Designing a nanobody against a Corynebacterium stress response protein

Our target is an Asp23/Gls24 family envelope stress response protein from Corynebacterium, possibly a single domain of it.

Here is its sequence: MRDDLLDREQAEQLAREICDLDGVAGLYGGQFGEVAMLFPGERVRGLHASTPRDDSEAPHLEVFVIVDGDLQPNLEELASTIRDTAARYTDAPVDVTVSDVE

And here is the starting nanobody: DVQLVESGGGLVQAGGSLGLSCAASGTISSINVMGWYRQAPGKQREMVATSLDESNIKYADSAKGRFTISRDNAKNTVYLQMNSLKPEDTAVYYCNYLPLGSKAVYKEYWGQGTQVTVSS

Backbone model:
Amino acid sequence: MRDDLLDREQAEQLAREICDLDGVAGLYGGQFGEVAMLFPGERVRGLHASTPRDDSEAPHLEVFVIVDGDLQPNLEELASTIRDTAARYTDAPVDVTVSDVE
Amino acid sequence: DVQLVESGGGLVQAGGSLGLSCAASGTISSINVMGWYRQAPGKQREMVATSLDESNIKYADSAKGRFTISRDNAKNTVYLQMNSLKPEDTAVYYCNYLPLGSKAVYKEYWGQGTQVTVSS
């Protein structure tokens, strides 16, 4: 049974909060819009629930971020801030990937 | 809003061919993905083929070599040519439109579906 780690409103709010963080240029949605959390009739860019290979593993919330290279943010601090932001919405482990630097 | 008008479904013998089309109208974004999904009874809806433009196309493994997606950007229309059809291709086929942009939430649109039935 597939469970969403976030409901649609939570996912939208989290995505907006991440995009508002210093050092974030945006969320990476893939060439075809495929990097997204899926909801009926909508997708939320840059968030994804991992698909565990083993029933004993819990899904992770994956966050795919585009970093603003002009600000030269500390990436470890940024990833930590993103995880803290996501923790307000989910207890799931959160993986942050820097998908591009602008 | 976007409206999708699908056509081309029907009954065909195994080994036959069938062409589907889907025209999008309304507020059409300059960058969008159009494609085809299908759902057989008791199964989840699955991607068959998607197209960002005439050169950027993705196929499901089950469709490669047999199905060809194409699009006419001037008409905002996507086509699916299905050759060498098998009974396991029997499904309702849905057109999908996904406007891409800078927003965090993409609203996607679906057609009402067209039945494709492949008899043995």

The site centres on a target strand, E42 to R45, entered through G41. Nearby are a helical stretch that includes E12, A15 and R16, and a loop carrying Q31, F32 and G33. The nanobody's CDR3 pairs with the strand, backbone to backbone, while CDR1 and CDR2 meet the loop. Numbering is sequential along each chain, with no antibody scheme.

Every structure and change in binding we discuss comes from computer prediction, and none has been measured at the bench. Each candidate is built from, and compared with, the current lead, our best design so far.

1. We begin with I57->T in CDR2, and predicted affinity stays about level. Isoleucine only grazes the target's F32, and so does the smaller, more polar threonine, so there seems little to gain or lose. The starting design remains the current lead.

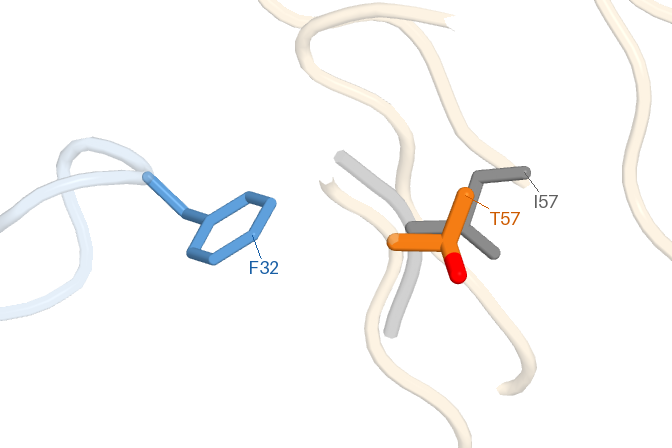
I57->T beside target F32, with the old side chain in gray, the new one in orange and the target in blue. Each close-up shows one of several predicted models, with close polar atoms joined by dashes; the discussion ignores those that don't recur across predictions.

2. Next is G101->F in CDR3, which comes out behind in the prediction. The glycine's backbone hydrogen-bonds to target R45, whereas the candidate cannot be placed on the target with confidence. A bulky ring may be hard to accommodate at this point in the loop.

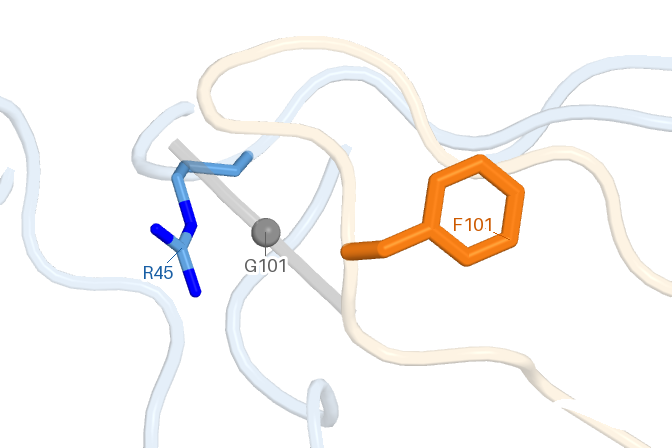
G101->F, shown with target R45.

3. With V105->T in CDR3, predicted affinity falls. Valine rests against the target's E12 and E42; with threonine, no reliable pose emerges. The two are nearly the same shape, but a hydroxyl replaces a methyl, which suggests that this position relies on nonpolar contact with the carbon stems of those glutamates.

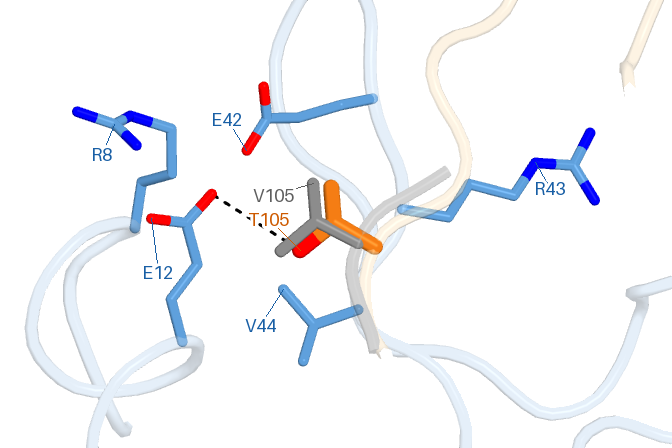
V105->T among target R8, E12, E42, R43 and V44.

4. Back in CDR2, L52->Q lowers predicted affinity. Leucine lies against the ring of target F32, a natural hydrophobic pairing. The candidate's placement is uncertain, so we can only infer that a polar amide covers that ring less well.

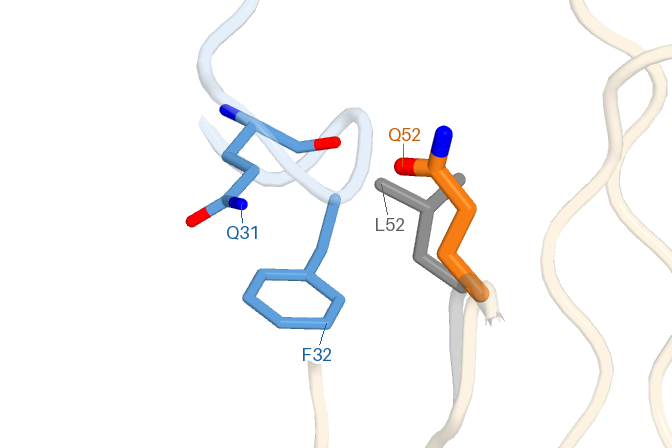
L52->Q laid onto the earlier design's pose, near target Q31 and F32.

5. Now take A104->V in CDR3: predicted affinity rises sharply. Alanine makes a backbone-to-backbone hydrogen bond with target R45. Valine keeps it and also reaches A15 and R16 on the target's helix. Its two extra methyl groups probably fill space there, and its branched shape suits an extended strand. This candidate becomes the current lead.

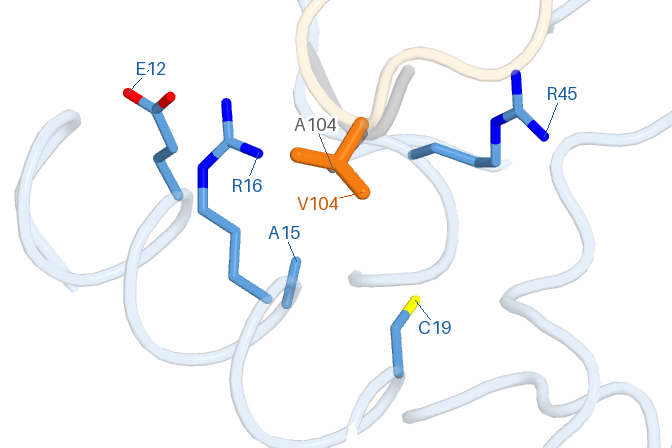
A104->V with target E12, A15, R16, C19 and R45.

6. The combination L52->I + L98->F + S102->Y, spanning CDR2 and CDR3, comes out behind in the prediction. On the target, I52 keeps F32 and adds Q31, F98 meets G33 and R43 as leucine does, and Y102 skims R45 just like serine. Elsewhere, nanobody V33 loses its packing with target F32, and nanobody Y106 its hydrogen bond to target R45. Those losses may matter, but we cannot assign them to one edit.

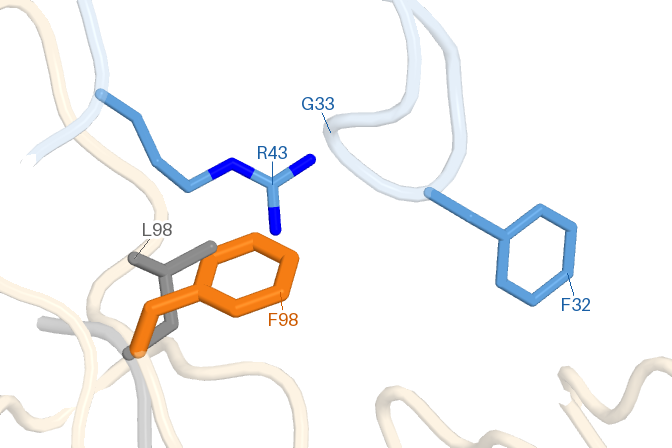
L98->F beside target F32, G33 and R43.

7. E108->D shortens an acidic CDR3 side chain by one carbon, and predicted affinity falls. Aspartate retains the backbone bond to target G41, the salt bridge to target R43 and the packing on both, while adding contact with target E42. Nanobody K58 even gains a salt bridge to target E34, although nanobody V104 slips off target R16. The contacts do not clearly explain this result.

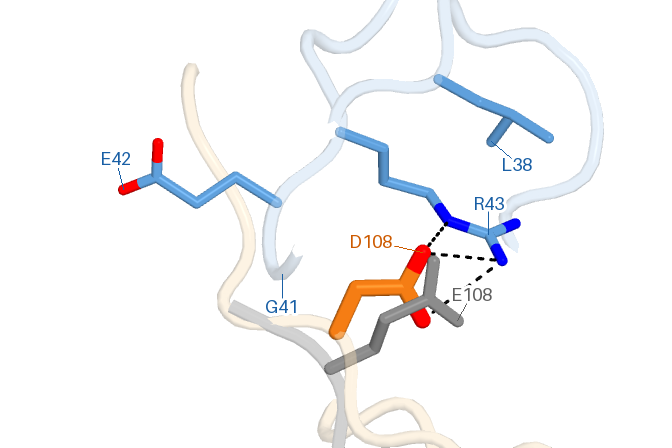
E108->D with target L38, G41, E42 and R43.

8. Returning to position 104, V104->E comes out far behind in the prediction. Valine fits against target A15 and R16, while the glutamate candidate finds no dependable pose. You might expect a salt bridge to that arginine, but the target's E12 is also close, and a charge probably sits badly in a spot that suits a compact nonpolar group.

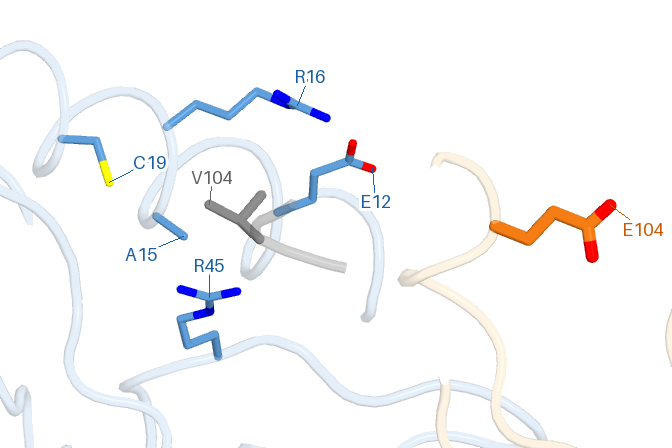
V104->E laid onto the earlier design's pose, with target E12, A15, R16, C19 and R45.

9. One residue along, V105->E sends predicted affinity steeply down. In the current lead, valine touches target R8, E12 and E42; with glutamate, the arrangement is uncertain. Repulsion from the two target acids is a likely cause, on top of the loss of nonpolar surface that threonine also brings.

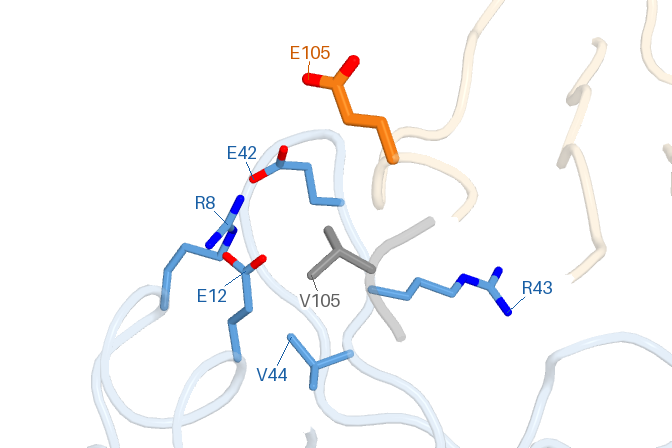
V105->E laid onto the earlier design's pose, with target R8, E12, E42, R43 and V44.

10. With N96->R + K103->Y + Y106->F, all in CDR3, predicted affinity falls a long way. In the current lead, N96 hardly reaches target R43, and the K103 backbone bonds to target R45. Y106 lies against both arginines, pairing with the backbone of R43 and hydrogen-bonding to R45. The candidate has no trustworthy pose. A new positive charge near target R43 or the missing hydroxyl at 106 could hurt, but the edits cannot be separated.

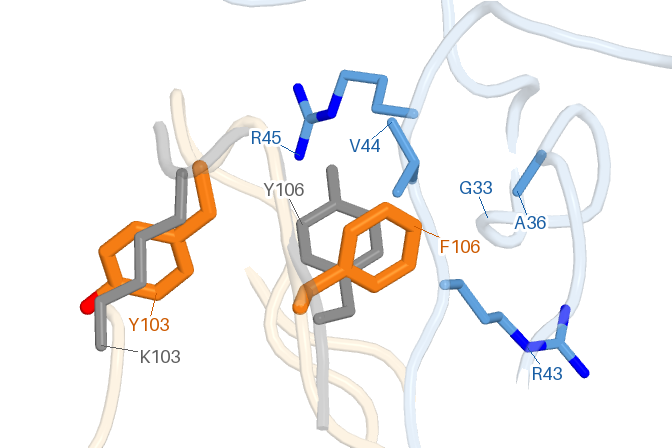
Y106->F and K103->Y with target G33, A36, R43, V44 and R45.

11. Y106->W, on its own, comes out ahead in the prediction. Tryptophan keeps the backbone bond to target R43 and the packing on R43 and R45, and it extends to G29 and G33 in the target's loop. Tyrosine's hydrogen bond to R45 goes, as does the contact between nanobody V104 and target R16. The broader ring apparently more than repays both, and this is now the current lead.

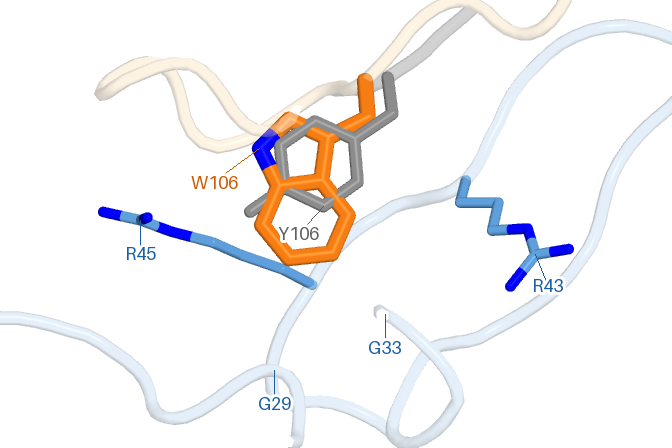
Y106->W with target G29, G33, R43 and R45.

12. Next comes I57->L + G101->D + K103->P, and predicted affinity rises. L57 brushes target F32 much as isoleucine does. D101 gives up glycine's backbone bond to target R45 and has no stable partner. Where lysine by now only skims that arginine, P103 lightly touches target C19, L27 and R45. Meanwhile, nanobody V104 gains packing on target E12 and R16, so perhaps CDR3 settles better as a whole. No single edit can take the credit, and all three enter the current lead.

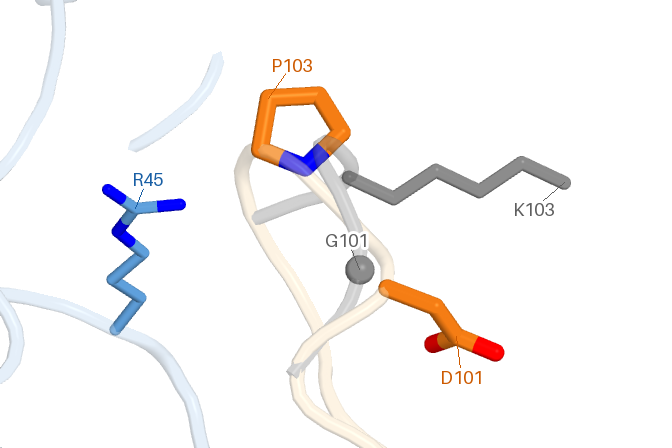
K103->P and G101->D, shown with target R45.

13. The candidate L52->N + L57->F + S102->I trails the current lead in the prediction. N52 still meets target F32 and adds a hydrogen bond to the backbone of target Q31. Position 57 stays marginal, and position 102 keeps a backbone bond to target R45, now joined by one from nanobody L100. However, nanobody Y37 and N56 lose their hydrogen bonds to target R43 and Q31, respectively. The result fits a preference for leucine at 52 without isolating it.

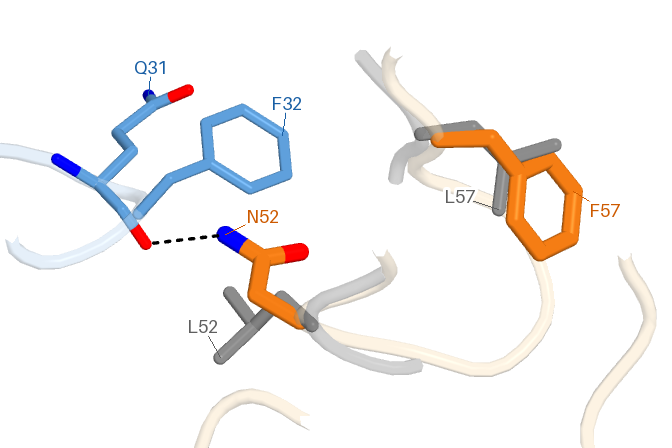
L52->N and L57->F near target Q31 and F32.

14. For N56->H + P103->L + W106->F, predicted affinity drops. Histidine loses asparagine's hydrogen bond to target Q31, and the smaller ring at 106 no longer reaches target G29. Nanobody L103 and L100 gain backbone bonds to target R45, and L100 also settles against target F32. The losses plausibly outweigh these gains, though each edit's share is unknown.

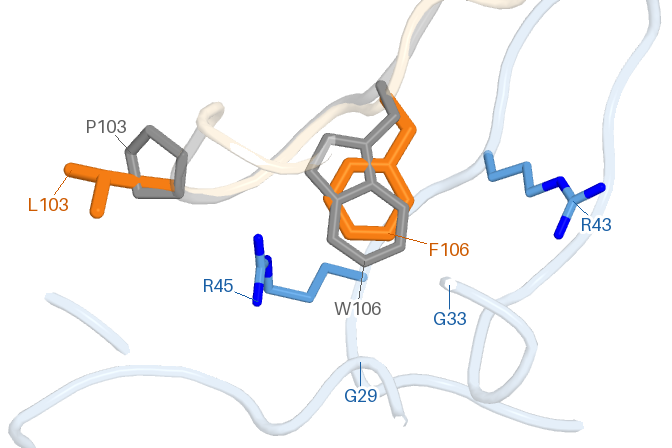
W106->F and P103->L with target G29, G33, R43 and R45.

15. Within CDR3, L98->A + L100->F + P103->F finishes far behind in the prediction. In the current lead, L98 leans on target R43, while L100 grazes the target's loop and P103 makes only glancing contacts. The candidate cannot be positioned reliably. Trimming 98 may leave a gap, and two new rings may crowd CDR3, but we cannot tell which matters.

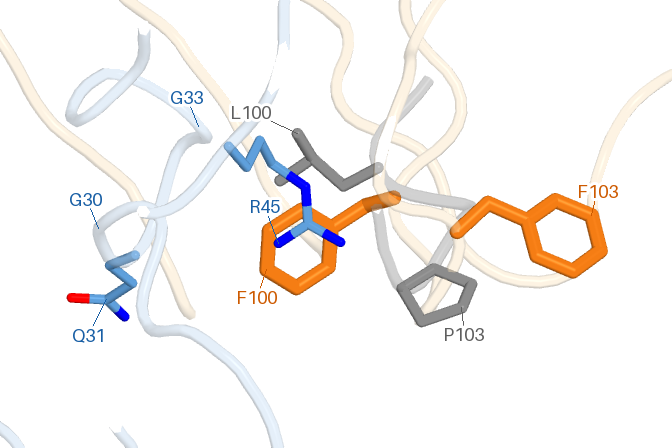
L100->F and P103->F with target G30, Q31, G33 and R45.

16. With L57->Y + K58->V + L100->D, predicted affinity falls heavily. Position 57 loses its faint touch on target F32, and position 58 shifts from that ring to target Q31. D100, in place of a loosely engaged leucine, forms a salt bridge with target R45. Nanobody M47 and T50 now meet target F32, while nanobody V33, Y37 and N56 lose their contacts with target F32, R43 and Q31, respectively. The nanobody seems to sit differently, at a cost the salt bridge does not cover.

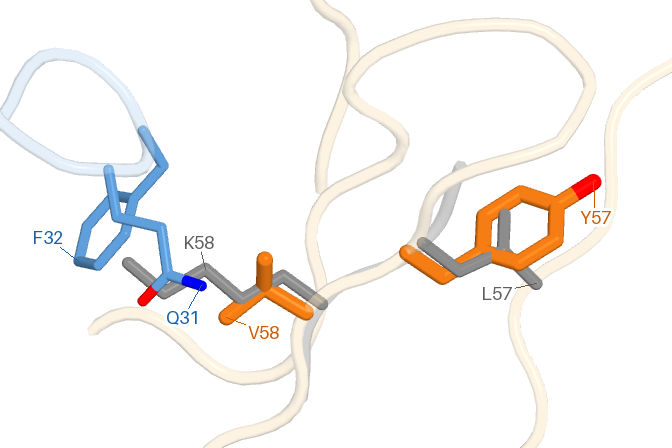
K58->V and L57->Y near target Q31 and F32, with the old binder laid onto the new pose.

17. P103->E in CDR3 leaves predicted affinity essentially unchanged. Glutamate, like proline, only brushes target C19, L27 and R45, which suggests that proline's rigid ring is not essential here. The current lead keeps P103.

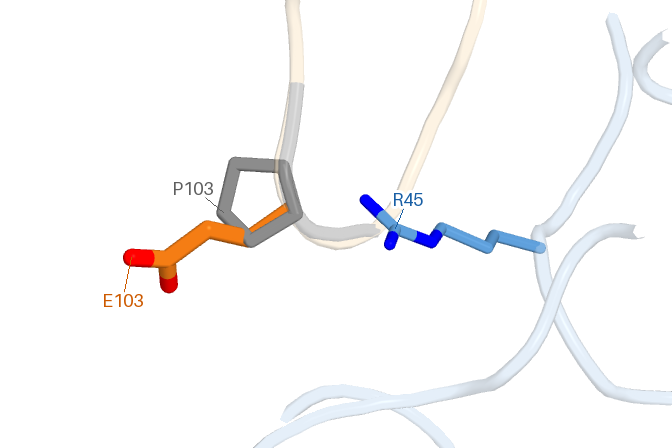
P103->E, shown with target R45.

The best design overall is candidate 12, carrying I57->L + G101->D + K103->P + A104->V + Y106->W. It comes out far ahead of the start in the prediction, with a confidently modelled interface.

Here is its sequence: DVQLVESGGGLVQAGGSLGLSCAASGTISSINVMGWYRQAPGKQREMVATSLDESNLKYADSAKGRFTISRDNAKNTVYLQMNSLKPEDTAVYYCNYLPLDSPVVWKEYWGQGTQVTVSS

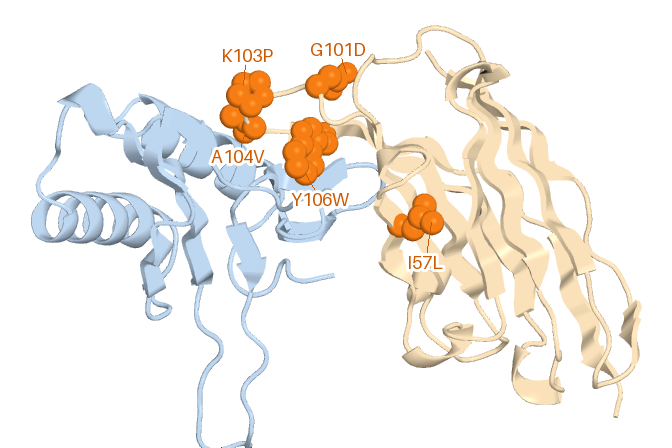
The final complex, with the target in pale blue, the nanobody in pale orange and side chains that differ from the start as orange spheres.

So what does this target want? The predictions favor a CDR3 that pairs with the target's backbone at R45, R43 and G41 through nanobody positions 104, 106 and 108. Along that stretch, they favor a compact hydrophobic valine at 104 against the helix, another at 105 against target E12 and E42, and a broad tryptophan at 106 spanning the arginines and the glycine loop. At 108, glutamate is preferred to aspartate, and it joins nanobody Y37 and L98 around target R43.

At the target's loop, the favored design surrounds F32 with nanobody V33, L52 and K58, and offers Q31 a hydrogen bond from nanobody N56. Nanobody positions 57 and 103 each tolerate a polar replacement. The predictions argue most clearly against glutamate at 104 or 105, and also against polar side chains at 52 or 105 and a bulky ring at 101. They also caution against trusting a new hydrogen bond or salt bridge when established contacts disappear alongside it.